# Substitutions in an antibody Fv against a DUF2188 domain-containing protein

The target was a DUF2188 domain-containing protein from Alphaproteobacteria.

Target sequence: MSRDNLYVEPRQDQWQVRSDNQQGDADLEIFDSKEAAVDAAILSAQNSAKRGRRGHVYVEESNGAFHLEREFEPGRI

Starting heavy chain (HC) and light chain (LC), each numbered sequentially: VH: EVKLEESGGGLVQPGRSMKLSCVASGFTISDYDLNWVRQSPEKGLEWIAQIKSKDNNYETYYSDSVKGRFTISRDDSKSSVYLQMKNLRSEDMGIYYCTWKLAAKENWGQGTSVTVSS VL: DVVMTQTPLSLPVSLGDQASISCRSSQSVKDVVGNNILHWYLQKPGQSPKLLIHRASNLASGVPDRFSGSGSGTDFTLKISRVEAEDLGVYFCSQVLHYPYTFGGGTKLELK

The predicted pose of the binder on its target:
């Protein structure tokens, strides 16, 4: 089953949202807070679900490991 | 510039208590987990305790060697993390570091020395 | 507890030599997305540890590219292509995936 992964990562004093299909720093969306970055990633994952793909949001913890924050099944709004 | 500064160490008799403080500047600590790590010649680097960010309900974790004796806490409004140490033993002797662990932007403080001696 | 084993304990070198340090964990340190949650630190005399490499292979900010990290799961290696005087000190690996977090015993990089 196809899946879009969104990764919420700290970057200096800010937070970035990266997808599997993005490369390079110029394609990254940057936020001043973790909450804003997570909200944006959730919206992107929800849009993936509207397009028939699973949407997963992973958030990087302080130890450098990712955890699954949210998931959205295809066809859900 | 990001800076962590530990304080509160010194000489203490076995069985007594001591409270360490760590003040962060140059970043907002509320999004981050904070840790205490100690270093001694006998055991090297040893993780002691962690307190999670507000988003993770300030959950705390402890090494078995200090569980029940040490308490980690934080005050995000003061950019501070604390380690309350009770019933200190000779094996607690060492340099205590406060650390903010992000992958590419980790900082350790310079440490505060704890000596446990009669 | 995850045991972190470093070899060698002491690594005497001449400036300009290549250096290689091994770190092995008693359990896998891979997270849910397959990243190795293993970090490398350098501690110079009189200083606190400084992050060199995070997640096995990613250089921390300001670390020169003569440093590299590799490995996966349980077996990891740090390499220095040409040792400089500023690289001398004690190197530690650490896993921070499984509680309690644990460190290797250190490898002292020192002049012959």
């Amino acid at each position: 089953m196809s899946r879009d992964n969104l990764y919420v990562e700290p970057r200096q004093d800010q937070w970035q949202v990266r997808s599997d299909n993005q490369q390079g720093d110029a394609d990254l969306e940057i936020f001043d807070s973790k909450e804003a970055a997570v909200d944006a990633a959730i919206l992107s994952a929800q849009n993936s679900a509207k397009r028939g793909r699973r949407g997963h949001v992973y958030v990087e913890e302080s130890n450098g490991a990712f955890h699954l924050e949210r998931e959205f099944e295809p066809g859900r709004i | 510039e990001v800076k962590l500064e530990e304080s509160g160490g010194g000489l203490v008799q076995p069985g007594r208590s001591m409270k360490l403080s760590c003040v962060a500047s140059g970043f907002t600590i509320s999004d981050y987990d904070l840790n205490w790590v100690r270093q001694s010649p006998e055991k090297g680097l040893e993780w002691i305790a962690q307190i999670k960010s507000k988003d993770n309900n300030y959950e705390t974790y402890y090494s078995d060697s200090v569980k029940g004796r040490f308490t980690i806490s934080r005050d995000d409004s003061k950019s501070s993390v604390y380690l309350q140490m009770k019933n200190l033993r000779s094996e607690d002797m060492g340099i205590y570091y406060c650390t903010w662990k992000l992958a590419a932007k980790e900082n350790w403080g310079q440490g505060t020395s704890v000596t446990v001696s009669s | 507890d995850v045991v972190m084993t470093q070899t060698p304990l002491s690594l005497p070198v001449s400036l300009g030599d290549q250096a290689s340090i091994s770190c092995r964990s008693s359990q896998s340190v891979k997270d849910v997305v397959g990243n190795n949650i293993l970090h490398w630190y350098l501690q110079k005399p009189g200083q606190s540890p400084k992050l060199l490499i995070h997640r096995a292979s990613n250089l921390a900010s300001g670390v020169p590219d003569r440093f590299s990290g590799s490995g996966s799961g349980t077996d990891f290696t740090l390499k220095i292509s040409r040792v400089e005087a500023e690289d001398l000190g004690v190197y530690f690996c650490s896993q921070v995936l499984h509680y309690p977090y644990t460190f290797g015993g250190g490898t002292k990089l020192e002049l012959k």

All structures and binding changes were computed rather than measured, and reflect how a predictive model judged each mutant's interface.

## HC D31E

HC D31, in CDR-H1, formed a hydrogen bond with target W15. Against the starting design, the predicted binding outcome for D31E was a wash. Glutamate kept that bond and also reached the backbone of target K34, apparently to little benefit. The starting sequence remained the working design.

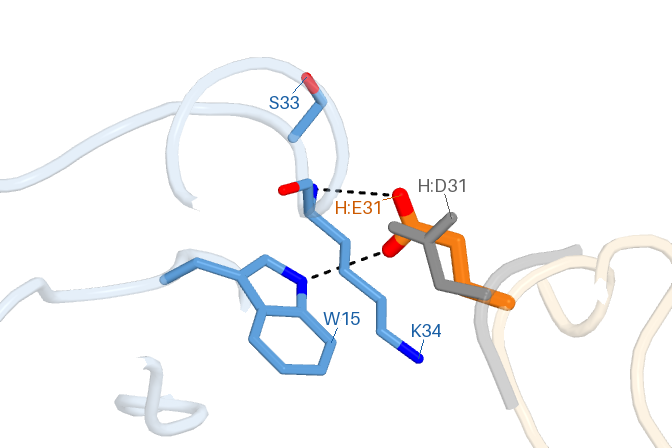
HC D31E beside target W15, S33 and K34, with the old side chain gray, the new one orange and target residues blue. The close-ups each come from a single predicted structure, whose polar contacts are dashed; a bond that most other predictions lack is treated as absent in the text.

## HC D33A/LC Y101W

HC D33, in CDR-H1, rested against target S62, bonded to it through the backbone and lay near the like-charged target E61. LC Y101, in CDR-L3, grazed target N63. With this pair, predicted binding got worse, and neither substitution was kept. The mutant could not be placed reliably on the target, so no contacts explained the loss.

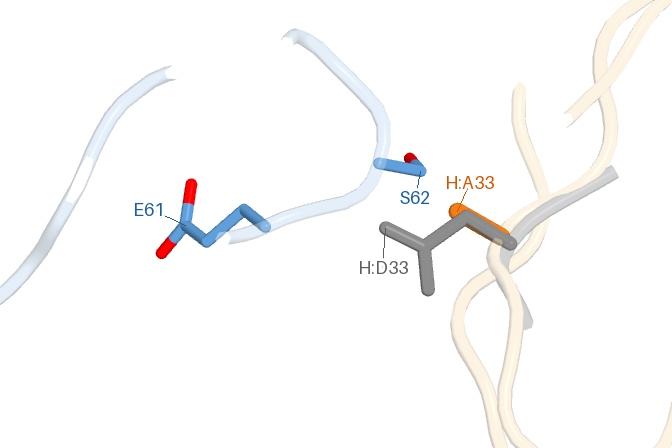
HC D33A with target E61 and S62.

## HC D33E

The same aspartate, beside target E61 and S62, was lengthened to glutamate. Given this substitution, modelled binding rose, and the mutant became the working design. HC E33 touched and hydrogen-bonded to target S62 without closely approaching E61. In CDR-H3, HC K101 gained contact with target N63, and HC A103 formed a backbone-to-backbone hydrogen bond with target S62. In this background, glutamate may have eased repulsion and seated the target's S62–N63 loop better.

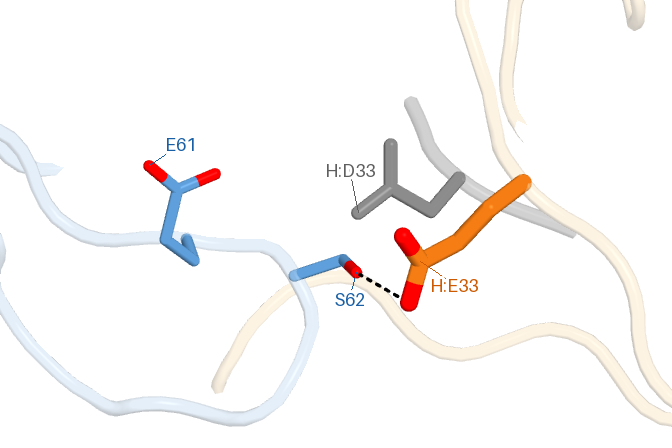
HC D33E with target E61 and S62.

## HC L102K/LC V96A/LC Y101W

HC L102, in CDR-H3, lay against target P10, W15 and S62. LC V96, in CDR-L3, held target N63 through packing and a backbone hydrogen bond, while LC Y101 brushed it. When introduced together, the substitutions had no appreciable effect on predicted binding and were set aside.

Lysine retained contact with target P10 and W15, but HC K105 lost its salt bridge to target D13. Alanine kept only the backbone bond, while LC W101 and I37 packed against target N63. Gains and losses may have cancelled.

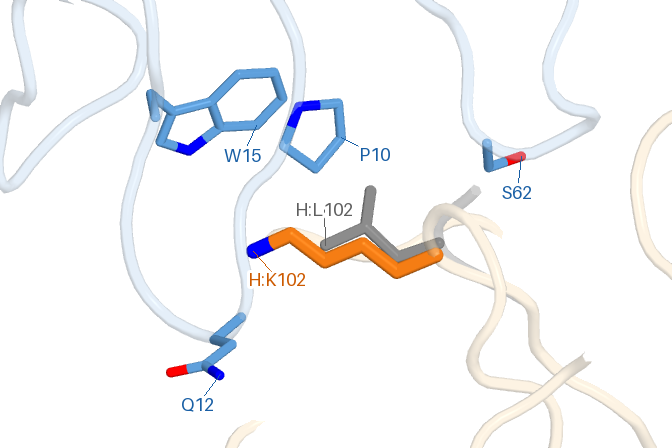
HC L102K with target P10, Q12, W15 and S62.

## HC N56D/LC V96A

HC N56, in CDR-H2, had no stable target contact, whereas LC V96 touched and bonded to target N63. In the predictions, this mutant looked like neither a better nor a worse binder than the working design, which was retained. HC D56 stayed unengaged and LC A96 preserved the backbone bond, suggesting that the valine's bulk was dispensable.

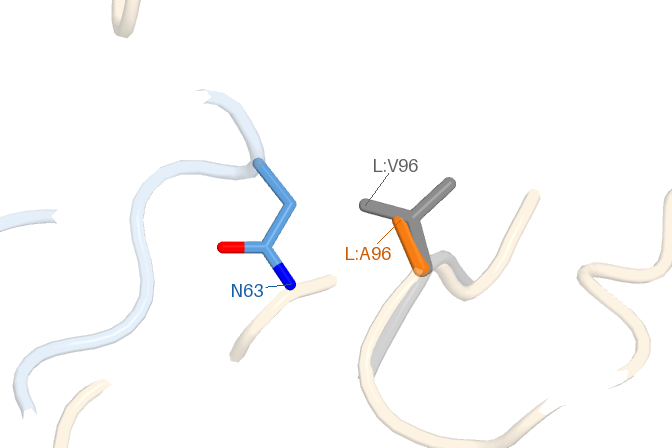
LC V96A with target N63.

## LC H39T/LC Y101W

LC H39, in CDR-L1, hydrogen-bonded to the backbone of target N63, a residue that LC Y101 only skimmed. Relative to the working design, the computed binding outcome was a gain, and both substitutions were carried forward.

Threonine made no lasting contact and tryptophan still only skimmed target N63, so the contacts did not explain the gain. A smaller side chain may have made room for a larger one, but neither substitution was tested alone.

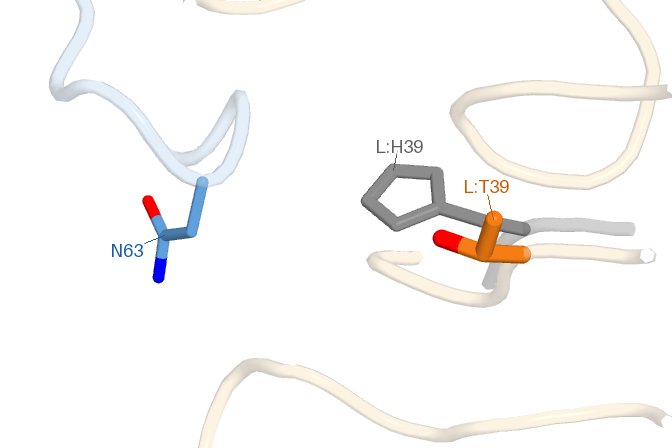
LC H39T with target N63.

## HC K101I/LC R55K/LC L97P

HC K101 lay against target N63, and LC L97, in CDR-L3, lightly touched target N63 and A65. LC R55, in CDR-L2, formed a salt bridge with target E60 and a hydrogen bond to the backbone of target G64. With these substitutions, predicted binding got worse, and the mutant was discarded.

LC K55 kept the salt bridge but merely touched target G64. Isoleucine still contacted target N63 and added a backbone bond to S62, while proline made no stable contact. LC V96 lost its bond to target N63, and HC E33 came near target E61. A new salt bridge from HC K52 to target E61 and contact between LC V32 and target F66 did not compensate. The lost hydrogen bonds were a plausible cause, although no single substitution could be blamed.

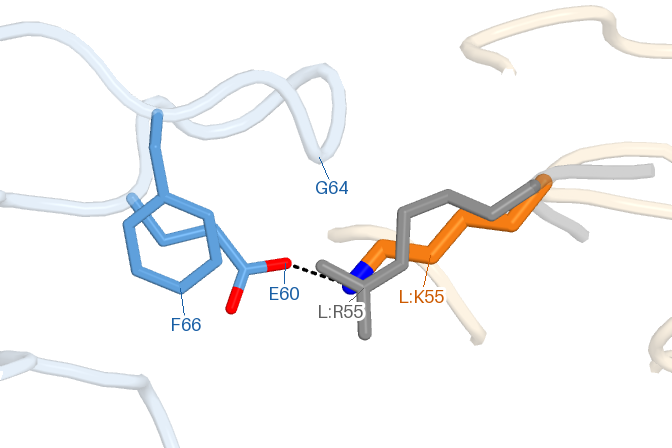
LC R55K with target E60, G64 and F66.

## HC L102F/LC N35V/LC W101Y

HC L102 rested on target P10, LC N35 in CDR-L1 grazed target F66, and LC W101 grazed target N63. Given these substitutions, modelled binding stayed level, and none was kept. Phenylalanine covered target P10 and W15, valine packed against target F66, and tyrosine remained marginal at target N63. The added nonpolar contact may have been offset by loss of the hydrogen bond between HC E33 and target S62.

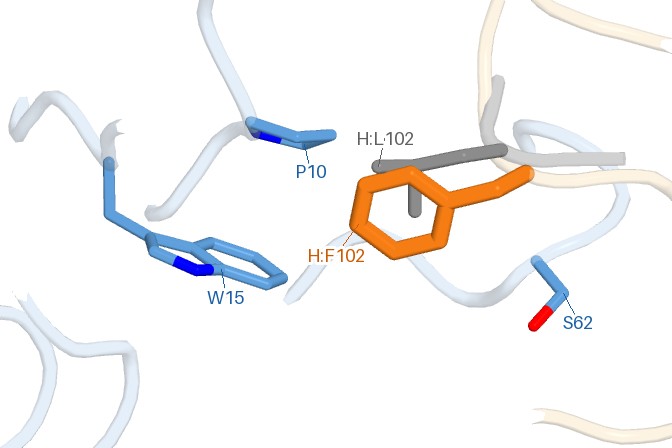
HC L102F with target P10, W15 and S62.

## LC L97Q

LC L97 made only glancing contact with target N63 and A65. When introduced alone, L97Q left predicted binding essentially unchanged and was not adopted. Glutamine touched the same residues just as lightly, suggesting that polarity mattered little at this peripheral position.

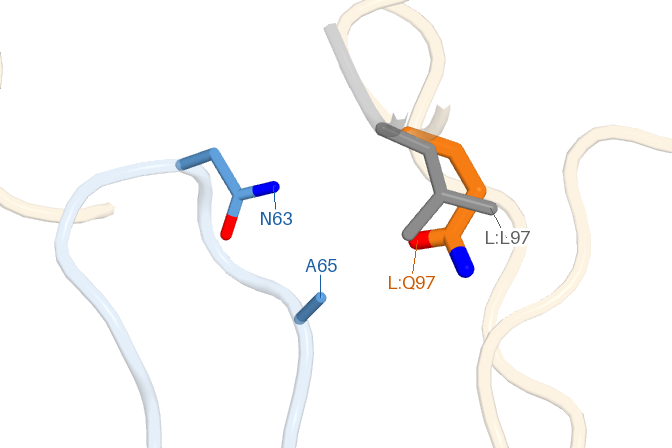
LC L97Q with target N63 and A65.

## LC I37M/LC L97V

LC I37, in CDR-L1, sat against target A65, while LC L97 brushed target N63 and A65. In the predictions, this mutant looked like a far worse binder than the working design and was rejected.

Methionine contacted target G64 and A65, and valine brushed only A65. LC V32 and W101 gained packing against target F66 and N63, respectively. These contacts did not account for so large a loss. Branched isoleucine may have fitted better than flexible methionine, but the substitutions were not separated.

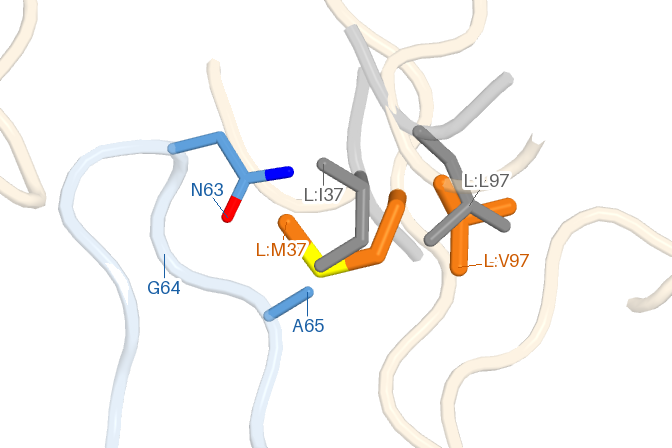
LC I37M/LC L97V with target N63, G64 and A65.

## HC E33D/HC N56D

HC E33 touched and hydrogen-bonded to target S62, while HC N56 had no consistent partner. Compared with the working design, the predicted binding outcome was a wash, and the pair was dropped. HC D33 preserved both interactions with target S62, which probably sufficed. HC D56 approached the like-charged target E61 without an evident net penalty.

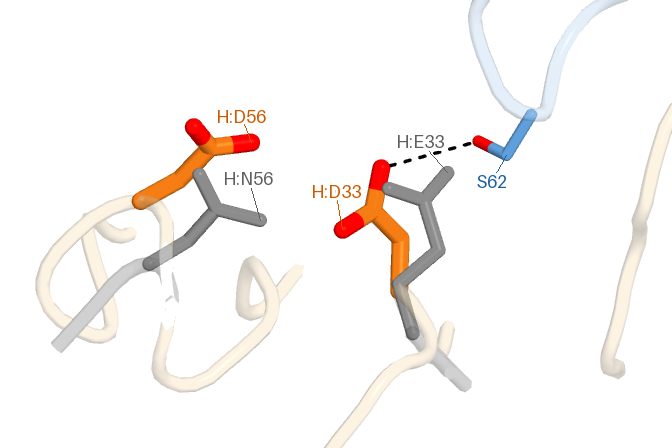
HC E33D/HC N56D with target S62.

## HC E33D

HC E33, the partner of target S62, was shortened on its own. Here, computed binding stayed where it was, and the working design kept glutamate. Aspartate made the same contacts and, unlike in the starting design, did not crowd target E61. The earlier advantage of glutamate therefore seemed to depend on the surrounding sequence, which now included LC T39 and W101.

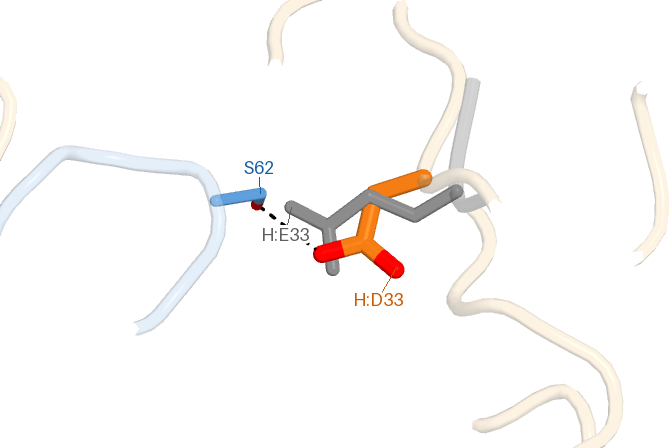
HC E33D with target S62.

## HC N56D

HC N56, which lacked a stable target contact, was replaced on its own. Given N56D, predicted binding stayed level, and asparagine was retained. Aspartate also found no partner, consistent with a position outside the main interface.

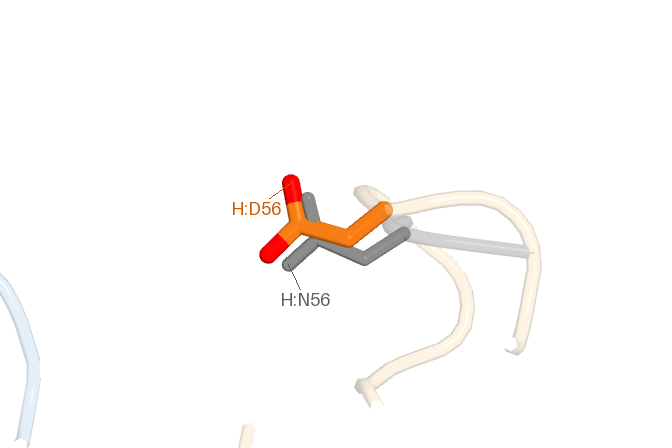
HC N56D, with no target residue near enough to be drawn.

## LC N35Y/LC R55V

LC N35 skimmed target F66, and LC R55 linked target E60 and the G64 backbone. When introduced together, the substitutions severely impaired predicted binding and were discarded. The Fv adopted a different pose, with both new side chains against target R51. Valine could supply neither the charge nor the side-chain hydrogen bond of arginine, which probably removed an anchor, although the bulky tyrosine may also have contributed.

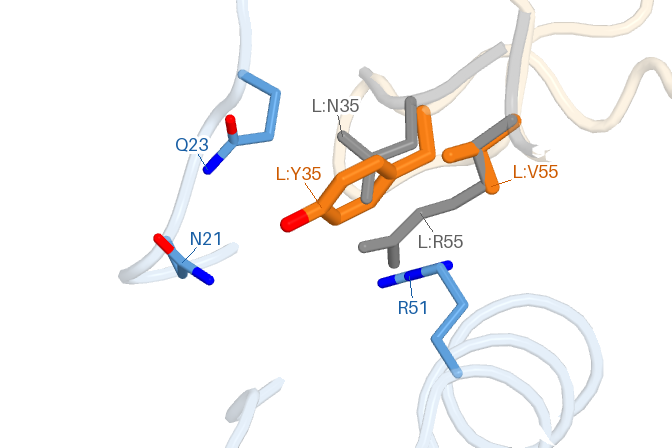
LC N35Y/LC R55V with target N21, Q23 and R51, the previous binder superimposed on the new pose.

## HC E33D/HC L102K/LC V96A

HC E33 engaged target S62, HC L102 rested on target P10, and LC V96 touched and bonded to target N63. In the predictions, this mutant looked like a better binder than the working design and replaced it.

Aspartate kept both interactions with target S62, lysine only grazed target P10 and S62, and alanine retained the backbone bond to target N63. LC W101 now packed against target N63, while HC A103 lost its backbone bond to target S62. The smaller alanine may have let tryptophan settle against the loop. Each substitution had appeared earlier in a neutral mutant, however, so the gain could be assigned only to the combination in this background.

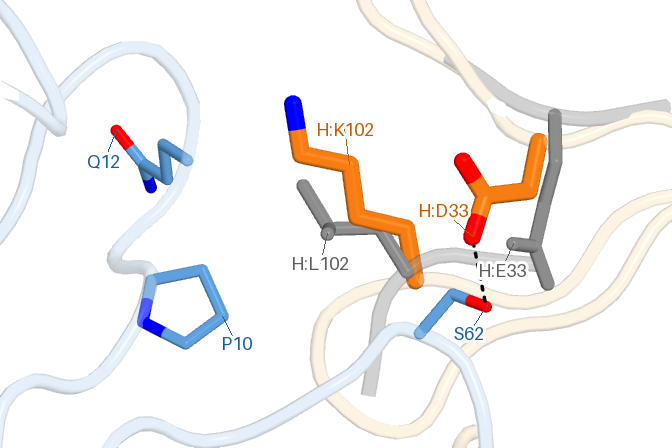
HC E33D/HC L102K with target P10, Q12 and S62.

## The resulting design: HC L102K/LC H39T/LC V96A/LC Y101W

The best design overall carried these four substitutions, with HC position 33 restored to aspartate. It was predicted to bind far better than the starting design, and its interface was modelled with moderate confidence.

Final sequence: VH: EVKLEESGGGLVQPGRSMKLSCVASGFTISDYDLNWVRQSPEKGLEWIAQIKSKDNNYETYYSDSVKGRFTISRDDSKSSVYLQMKNLRSEDMGIYYCTWKKAAKENWGQGTSVTVSS VL: DVVMTQTPLSLPVSLGDQASISCRSSQSVKDVVGNNILTWYLQKPGQSPKLLIHRASNLASGVPDRFSGSGSGTDFTLKISRVEAEDLGVYFCSQALHYPWTFGGGTKLELK

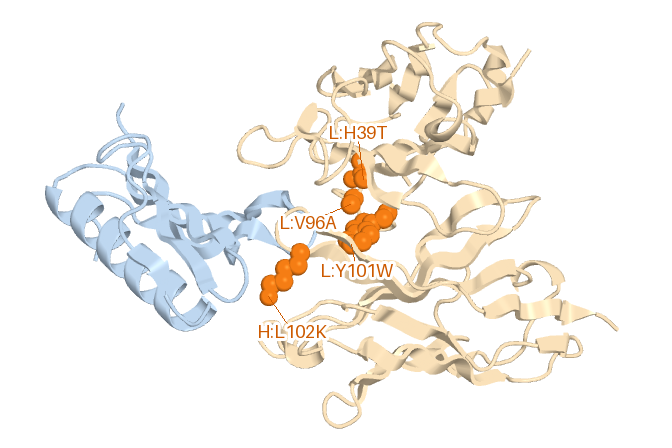
The whole final complex, with the target pale blue, the binder pale orange and side chains that differ from the start as orange spheres.

The predictions favored a binder that enclosed the target's S62–N63 loop and gripped the flanking strands. At the loop, this meant an acidic residue at HC 33 to hydrogen-bond with target S62, the long HC K101 and aromatic LC W101 against target N63, and a backbone bond from LC 96, where alanine sufficed. Along the strands, arginine at LC 55 engaged target E60 and G64, and LC D31 bonded to the backbone of target F66. Compact nonpolar residues supplied packing: LC V32 and V33 across target Y58, F66 and H67, LC I37 on target A65, and HC A103 on target P10. Several of these positions were never varied, so their roles were inferred from contacts alone.

The predictions tolerated HC D31E, HC N56D and LC L97Q, and did not consistently reward extra contacts. They disfavored combinations that replaced LC R55, replaced LC I37 or removed the acid at HC 33, although each of those changes was tested only alongside others.